Target, 5-amino-6-(5-phosphoribosylamino)uracil reductase from Pseudomonas: MNKPYVIIHTLTSLDGRIHNIDLPQFDSAALQYEQLALHADQQVFNIQCYLNGRVTTDDNNTFYHEPDVNESVDPVLEGDFVAHAKVSMHYASIDPSGRLGWQENFVDYGTRRAHMVSVLTEGAGNAYKDLLRSLGISYVIAGQDSLDNTLVLQKLATLFGMERVMIGGGGVLN

Starting binder, a nanobody: DVQLQASGGGSVQAGGSLRLSCVASQNLLLFFVIGWYRQVPGSQRERVALIKNDRINYAGSVEGRFTISRDNAKNSIYLQMNNLKPEDSAVYYCRADSFFSYWGQGTQVTVSS

The predicted pose of the binder on its target:
Amino acid sequence: MNKPYVIIHTLTSLDGRIHNIDLPQFDSAALQYEQLALHADQQVFNIQCYLNGRVTTDDNNTFYHEPDVNESVDPVLEGDFVAHAKVSMHYASIDPSGRLGWQENFVDYGTRRAHMVSVLTEGAGNAYKDLLRSLGISYVIAGQDSLDNTLVLQKLATLFGMERVMIGGGGVLN
Amino acid sequence: DVQLQASGGGSVQAGGSLRLSCVASQNLLLFFVIGWYRQVPGSQRERVALIKNDRINYAGSVEGRFTISRDNAKNSIYLQMNNLKPEDSAVYYCRADSFFSYWGQGTQVTVSS
Repeated sequence: MNKPYVIIHTLTSLDGRIHNIDLPQFDSAALQYEQLALHADQQVFNIQCYLNGRVTTDDNNTFYHEPDVNESVDPVLEGDFVAHAKVSMHYASIDPSGRLGWQENFVDYGTRRAHMVSVLTEGAGNAYKDLLRSLGISYVIAGQDSLDNTLVLQKLATLFGMERVMIGGGGVLN
Repeated sequence: DVQLQASGGGSVQAGGSLRLSCVASQNLLLFFVIGWYRQVPGSQRERVALIKNDRINYAGSVEGRFTISRDNAKNSIYLQMNNLKPEDSAVYYCRADSFFSYWGQGTQVTVSS
């Protein structure tokens, strides 16, 4: 069974403290963890995907922009869509019904670029999938009415070769 | 740890203005999302305004009346609140968000009719 190793970022449940890492240029343990996890090409954690929920993505990346869909488009091809399979890092957003208003297909973390993967269910509309295709944003469909978490991880591993996935803190998928 | 100090709350008549300030204890990196949230007792905190680099978002209820800005030299973020209404009364919190979230202490804003 092809599944990535999952790292859960939830430090507040463990006392909210970060210890034993002393990096120059940073005064906060949280900034040290972010640098180690996301910004350098070779990190202590060596993750290929940073996975977050819709609210976290809106707060940090899409800024509540409405998706620029065209409801008159023809049906897209069925199934998943892979745009950037061979990159060093992805950002995955849990967005079952397709509500995020992406305008780019990447997020930058220092010198490192993470390419988007949208995690959808069958509830996502055709026009939204067409928008993602036109932007070059990959998507996987993992569930009918609700998200199938096991299928999400299986598809991330098989379609993108992800071995290690970090799930962000806060309102990330239950 | 990042510490945030919010100030500038107070009481004002409807139609009036207030300016909230939030000072960070250290130089915040470009990847932090900085914002203002507000909370009425018994309710969840709601987003008021966000800023990251050159991107800004406002909640619909405050758009056109509130302006978020930042002064990187002073590690400071501001919320200019104009044409205040009684429904703007709340405790206002500043937040710095990236891999972790940091919250300031609240500052009370009270708008009387």

Residues are numbered sequentially along each chain, not by an antibody scheme. All structures and outcomes are computed, and none has experimental support.

The site has two main parts. In a pocket lined by target His9, Leu11, Ala30, Tyr33, Glu34, Ala37, Leu38, Tyr50 and Met166 sit Phe99 and Phe100 of the binder's CDR3. Target Asp59, Asn60, Phe63 and Tyr64 form a second patch, met by CDR2 and by binder Val33, Arg47, Arg95 and Asp97. Beside the pocket, CDR1 leans on target Leu31.

Each variant is built on, and compared with, the best design so far, called the reference.

## Variant 1

F32Y + S98N is a poorer predicted binder than the start. In CDR1, Phe32 rests against target Leu31, whereas Tyr32 finds no steady partner. In CDR3, Asn98 keeps serine's hydrogen bond to target Glu34. The binder shifts, bringing its Phe100 against target Phe26 but breaking the backbone hydrogen bond from its Phe99 to target His9. Either swap could be responsible.

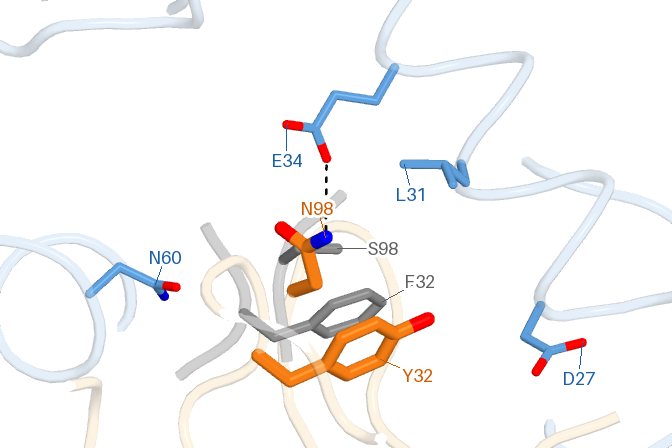
F32Y + S98N, with old side chains gray, new ones orange, and target Asp27, Leu31, Glu34 and Asn60 blue. The close-ups each come from a single predicted structure, whose polar contacts are dashed; the text follows the consensus of the predictions, so the two can differ.

## Variant 2

F99D + F100D gives a large predicted loss. The two CDR3 rings fill the pocket in the reference, and with aspartates the binder cannot be placed reliably. Burying negative charges among hydrophobic side chains, near target Glu34, is probably too costly.

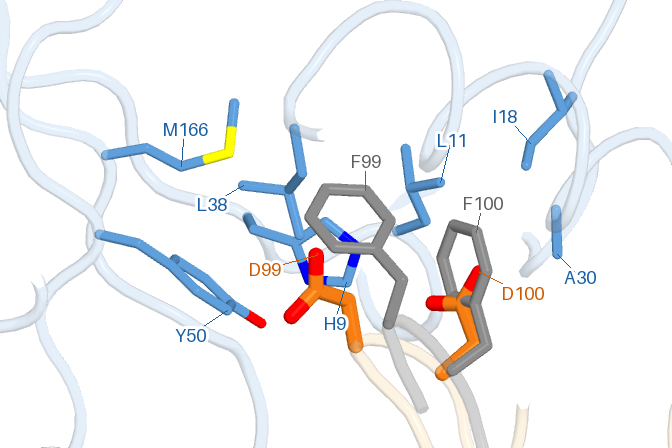
F99D + F100D laid onto the reference pose, with target His9, Leu11, Leu38, Tyr50 and Met166.

## Variant 3

V33M is predicted to improve binding and becomes the reference. In CDR1, Val33 touches target Asp59, Asn60 and Phe63. The longer, flexible methionine keeps only Asp59, while binder Lys52 gains contact with target Asn60. These contacts do not readily explain the gain.

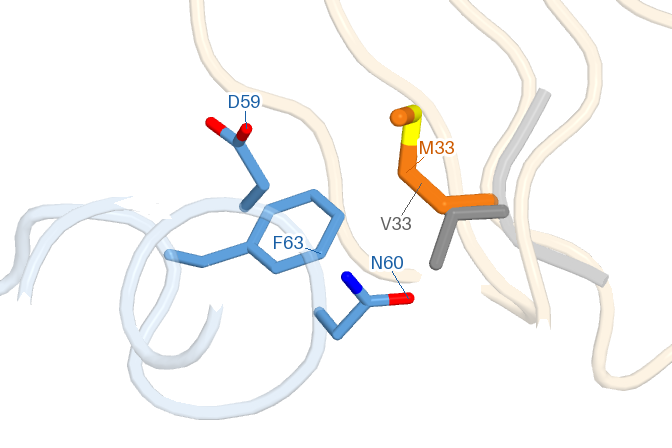
V33M beside target Asp59, Asn60 and Phe63.

## Variant 4

F99D is predicted to weaken binding severely. Binder Phe99 reaches target Tyr33, Leu38, Tyr50 and Met166, among others, while the aspartate version has no dependable binding position. This swap alone is enough to undo the modelled complex, which suggests that the pocket needs a nonpolar occupant here.

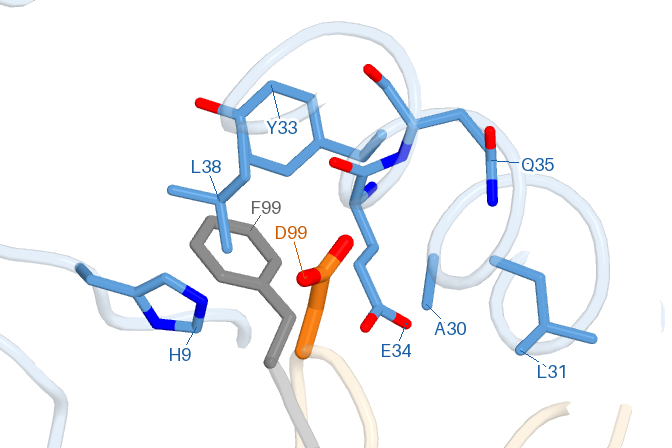
F99D laid onto the reference pose, with target His9, Tyr33, Glu34 and Leu38.

## Variant 5

D97Q + F99L leaves predicted binding about level, so the reference stands. Binder Gln97 hydrogen-bonds to target Asn60, as the aspartate does. Binder Leu99 retains target Tyr33, Glu34, Leu38 and Tyr50 and the backbone bond to His9, but loses Ala37, Met166 and the backbone bond to Glu34. A smaller hydrophobic side chain seems tolerable, though the swaps could offset each other.

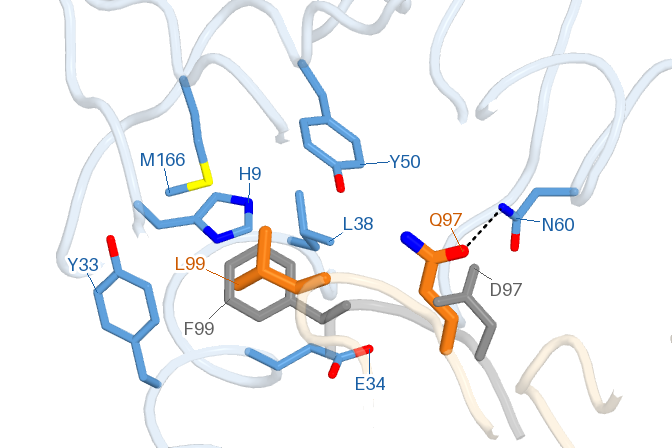
D97Q + F99L with target His9, Tyr33, Glu34, Tyr50 and Asn60.

## Variant 6

For L50I + F99L the predicted effect is positive, and both swaps are carried forward. In CDR2, Ile50 meets target Asp59, Phe63 and Tyr64, just as leucine does. Binder Leu99 again covers less of the pocket than phenylalanine, touching target His9, Tyr33, Glu34 and Tyr50. A snugger fit of isoleucine is possible, but the contacts show no clear cause and neither swap is tested alone.

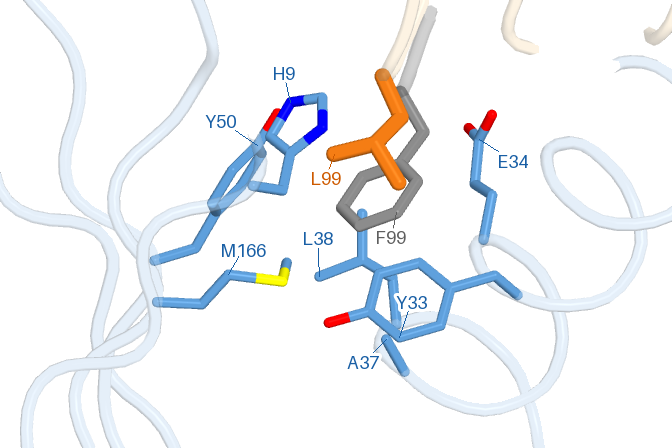
F99L among target His9, Tyr33, Glu34, Leu38, Tyr50 and Met166.

## Variant 7

I51T + L99M brings a predicted gain and is the new reference. Position 51 in CDR2 only grazes target Phe63, before and after. Binder Met99 recovers target Leu38, Met166 and the backbone hydrogen bond to Glu34, and binder Val2 picks up target Leu31. Methionine's longer reach plausibly fills the pocket better than leucine, although I51T may contribute.

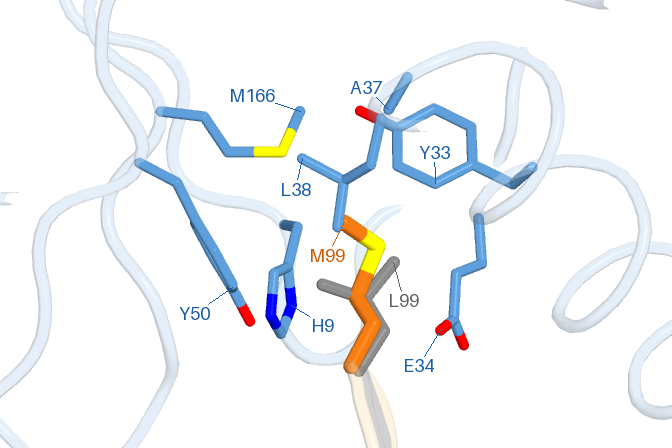
L99M with target His9, Glu34, Leu38, Tyr50 and Met166.

## Variant 8

S98G + Y102M is predicted to strengthen binding, and both CDR3 swaps are kept. Gly98 gives up serine's hydrogen bond to target Glu34. Where binder Tyr102 merely skims the surface, Met102 settles against target Ile21, Phe26 and Ala30, a nonpolar patch suited to a flexible hydrophobic chain.

The binder also shifts. Its Ser25 and Asn27 now hydrogen-bond to target Asp27 and Ser28 respectively, and its Val2 leaves target Leu31. The new contacts appear to outweigh those lost, with the credit belonging to the pair.

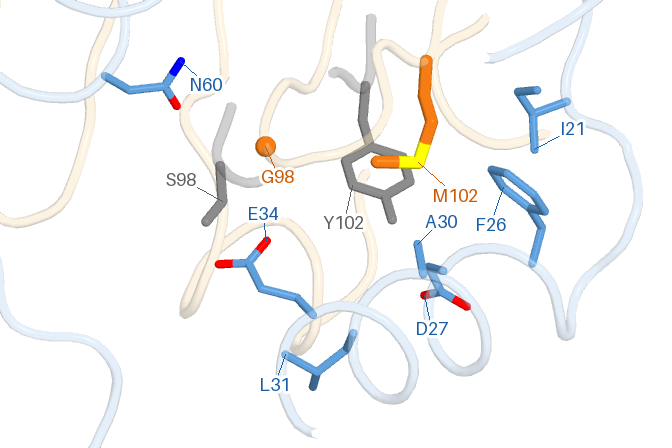
S98G + Y102M with target Ile21, Phe26, Ala30 and Glu34.

## Variant 9

D97H + G98R is a far poorer predicted binder. Unlike glycine, binder Arg98 forms a salt bridge with target Glu34 and lies against Leu31, while binder His97 loses aspartate's hydrogen bond to target Asn60. The pose moves, and the bonds from binder Ser25 and Asn27 disappear. An added salt bridge apparently cannot pay for disruption elsewhere.

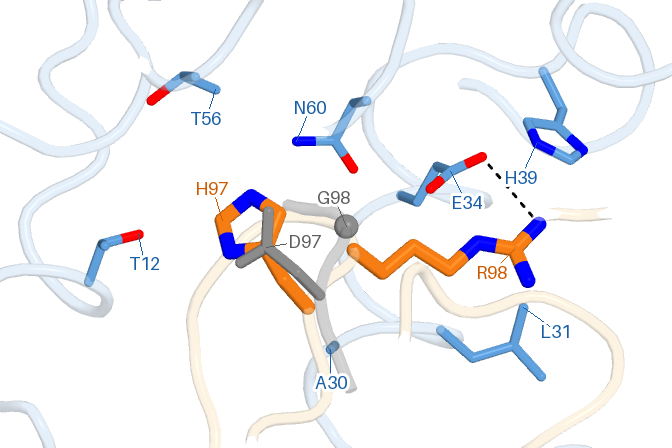
D97H + G98R with target Leu31, Glu34, Thr56 and Asn60.

## Variant 10

L28I + F32S is predicted to impair binding greatly. In the reference's CDR1, Leu28 rests on target Asp27, and Phe32 covers target Ala30 and Leu31. The variant yields no trustworthy placement, perhaps because a small polar serine cannot cover that nonpolar helix surface.

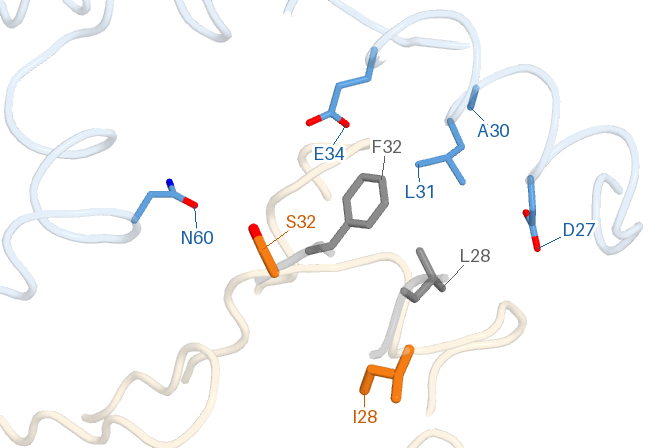
L28I + F32S near target Asp27, Ala30 and Leu31.

## Variant 11

N57S makes little predicted difference and is not adopted. In CDR2, Ser57 preserves asparagine's contact with target Phe63, including the hydrogen bond to its backbone, but lets go of Tyr64. Binder Met99 also loses target Met166. A small polar side chain seems sufficient at 57.

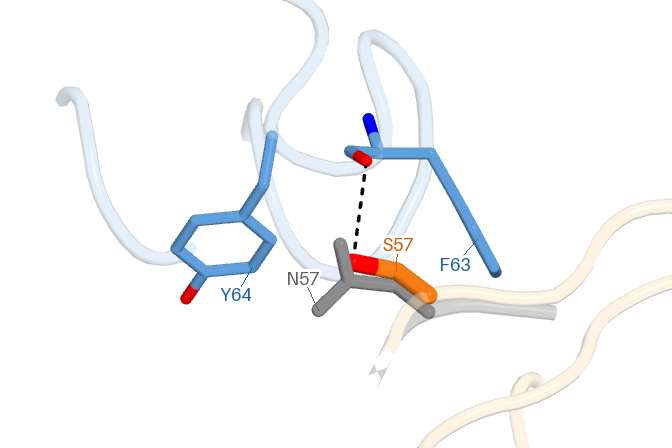
N57S beside target Phe63 and Tyr64.

## Variant 12

With L28I + F32V, the predicted effect is strongly negative. No reliable pose replaces the one in which these CDR1 positions touch target Asp27, Ala30 and Leu31. Valine is nonpolar, so size may matter at 32 as well. However, this variant shares L28I with variant 10, and that swap could account for both losses.

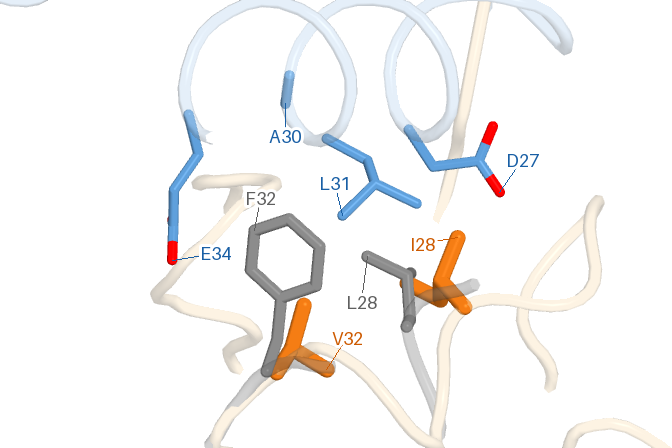
L28I + F32V laid onto the reference pose, with target Asp27, Ala30, Leu31 and Glu34.

## Variant 13

R95T + F100Y produces a large predicted loss. Threonine cannot reproduce the salt bridge from binder Arg95 to target Asp59, and tyrosine adds a hydroxyl to a ring nestled among target His9, Leu11, Ala30 and Tyr33. The binder's position becomes uncertain, and either CDR3 swap could be the cause.

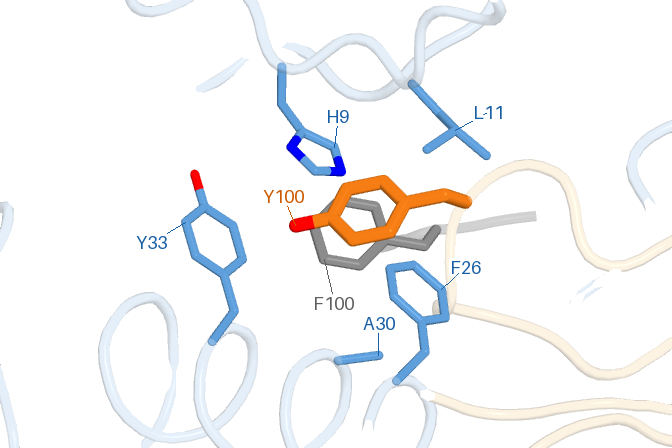
F100Y laid onto the reference pose, with target His9, Leu11, Phe26, Ala30 and Tyr33.

## Variant 14

I50V + F100Y is predicted to weaken binding sharply. Valine shortens the CDR2 side chain that meets target Asp59, Phe63 and Tyr64, and the complex is again poorly defined, although binder Arg95 is intact. Suspicion falls on the shared F100Y, whose hydroxyl may lack room or a partner in the pocket, but that swap is not isolated.

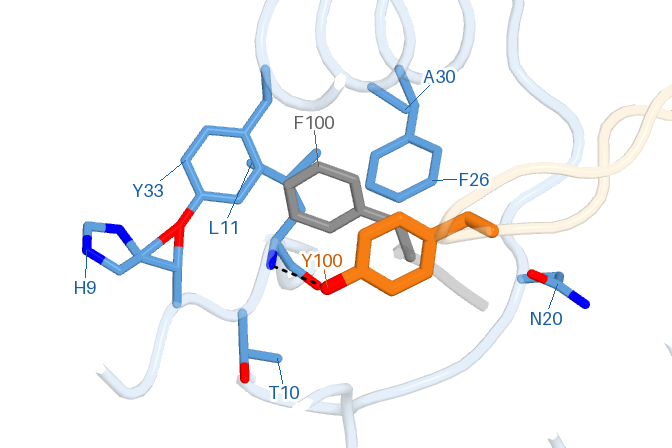
F100Y among target His9, Leu11, Phe26, Ala30 and Tyr33.

## Variant 15

D97H + S101V is predicted to impair binding. Binder Asp97 bonds to target Asn60 but sits near the like-charged Asp59, whereas histidine hydrogen-bonds to target Thr56 and Asp59. Binder Ser101 has no steady contact, and valine only brushes target Ile18. Losses elsewhere may outweigh the attractive local chemistry: binder Ile50 leaves target Asp59, binder Asn57 loses its bond to target Phe63, and binder Met99 leaves target Met166.

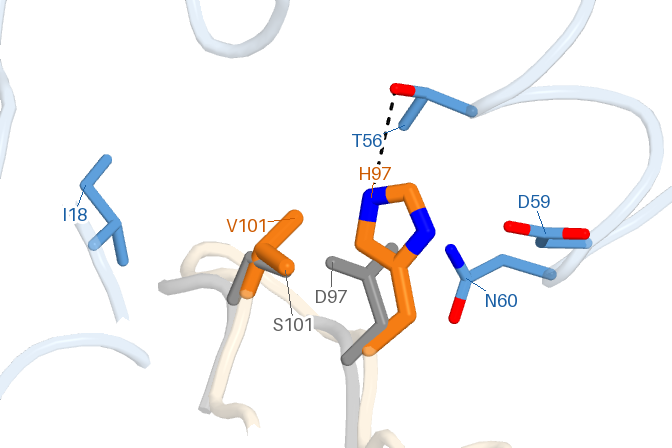
D97H + S101V with target Ile18, Thr56, Asp59 and Asn60.

## Variant 16

D97H + F100I is a poorer predicted binder. Binder His97 again trades the bond to target Asn60 for one to Asp59. Binder Ile100 keeps target Leu11, Ala30 and Tyr33 but misses His9, which the ring reaches. Outlying contacts with target Asn20, Ser28 and Leu31 are also lost, suggesting a looser overall fit.

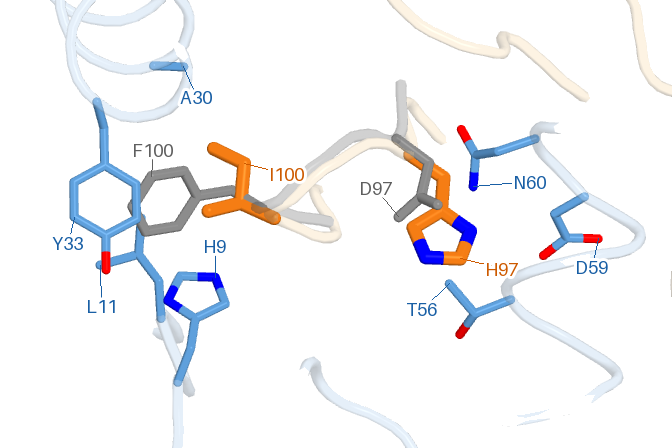
D97H + F100I with target His9, Leu11, Tyr33, Asp59 and Asn60.

## The best design

Variant 8 remains the reference and is a far better predicted binder than the start, with a confidently modelled interface. It carries V33M + L50I + I51T + S98G + F99M + Y102M.

Its sequence: DVQLQASGGGSVQAGGSLRLSCVASQNLLLFFMIGWYRQVPGSQRERVAITKNDRINYAGSVEGRFTISRDNAKNSIYLQMNNLKPEDSAVYYCRADGMFSMWGQGTQVTVSS

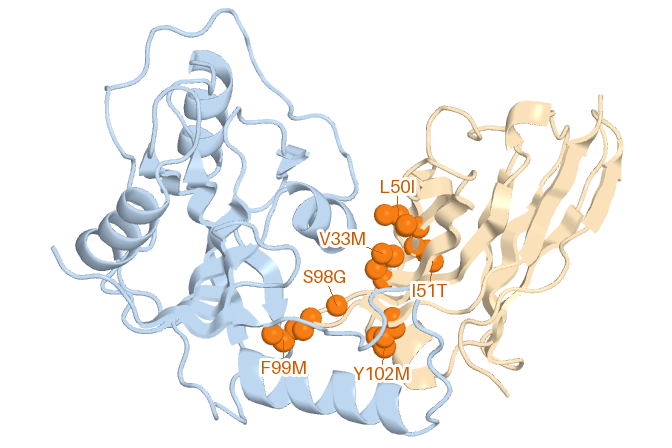
The final complex, with the target pale blue, the binder pale orange, and side chains that differ from the start as orange spheres.

## What this target wants

The predictions favor a hydrophobic CDR3 tip. Binder position 99 accepts phenylalanine, leucine or methionine, with methionine in the best design, while its backbone bonds to target His9. Phenylalanine is favored at binder position 100, although its replacements are tested only alongside other swaps. Binder Met102, paired with Gly98, extends the interface to target Ile21 and Phe26.

Around this core, the favored binder keeps Leu28 and Phe32 against the target helix bearing Asp27 and Leu31. At the second patch, its Arg95 pairs with target Asp59, its Met33 and Ile50 supply nonpolar contact, and asparagine or serine at its position 57 bonds to the backbone of target Phe63.

The clearest thing to avoid in the binder is aspartate at 99. The predictions also disfavor the tested combinations that put tyrosine at 100, put histidine at 97 or replace Phe32. A new hydrogen bond or salt bridge should always be weighed against the contacts lost across the rest of the interface.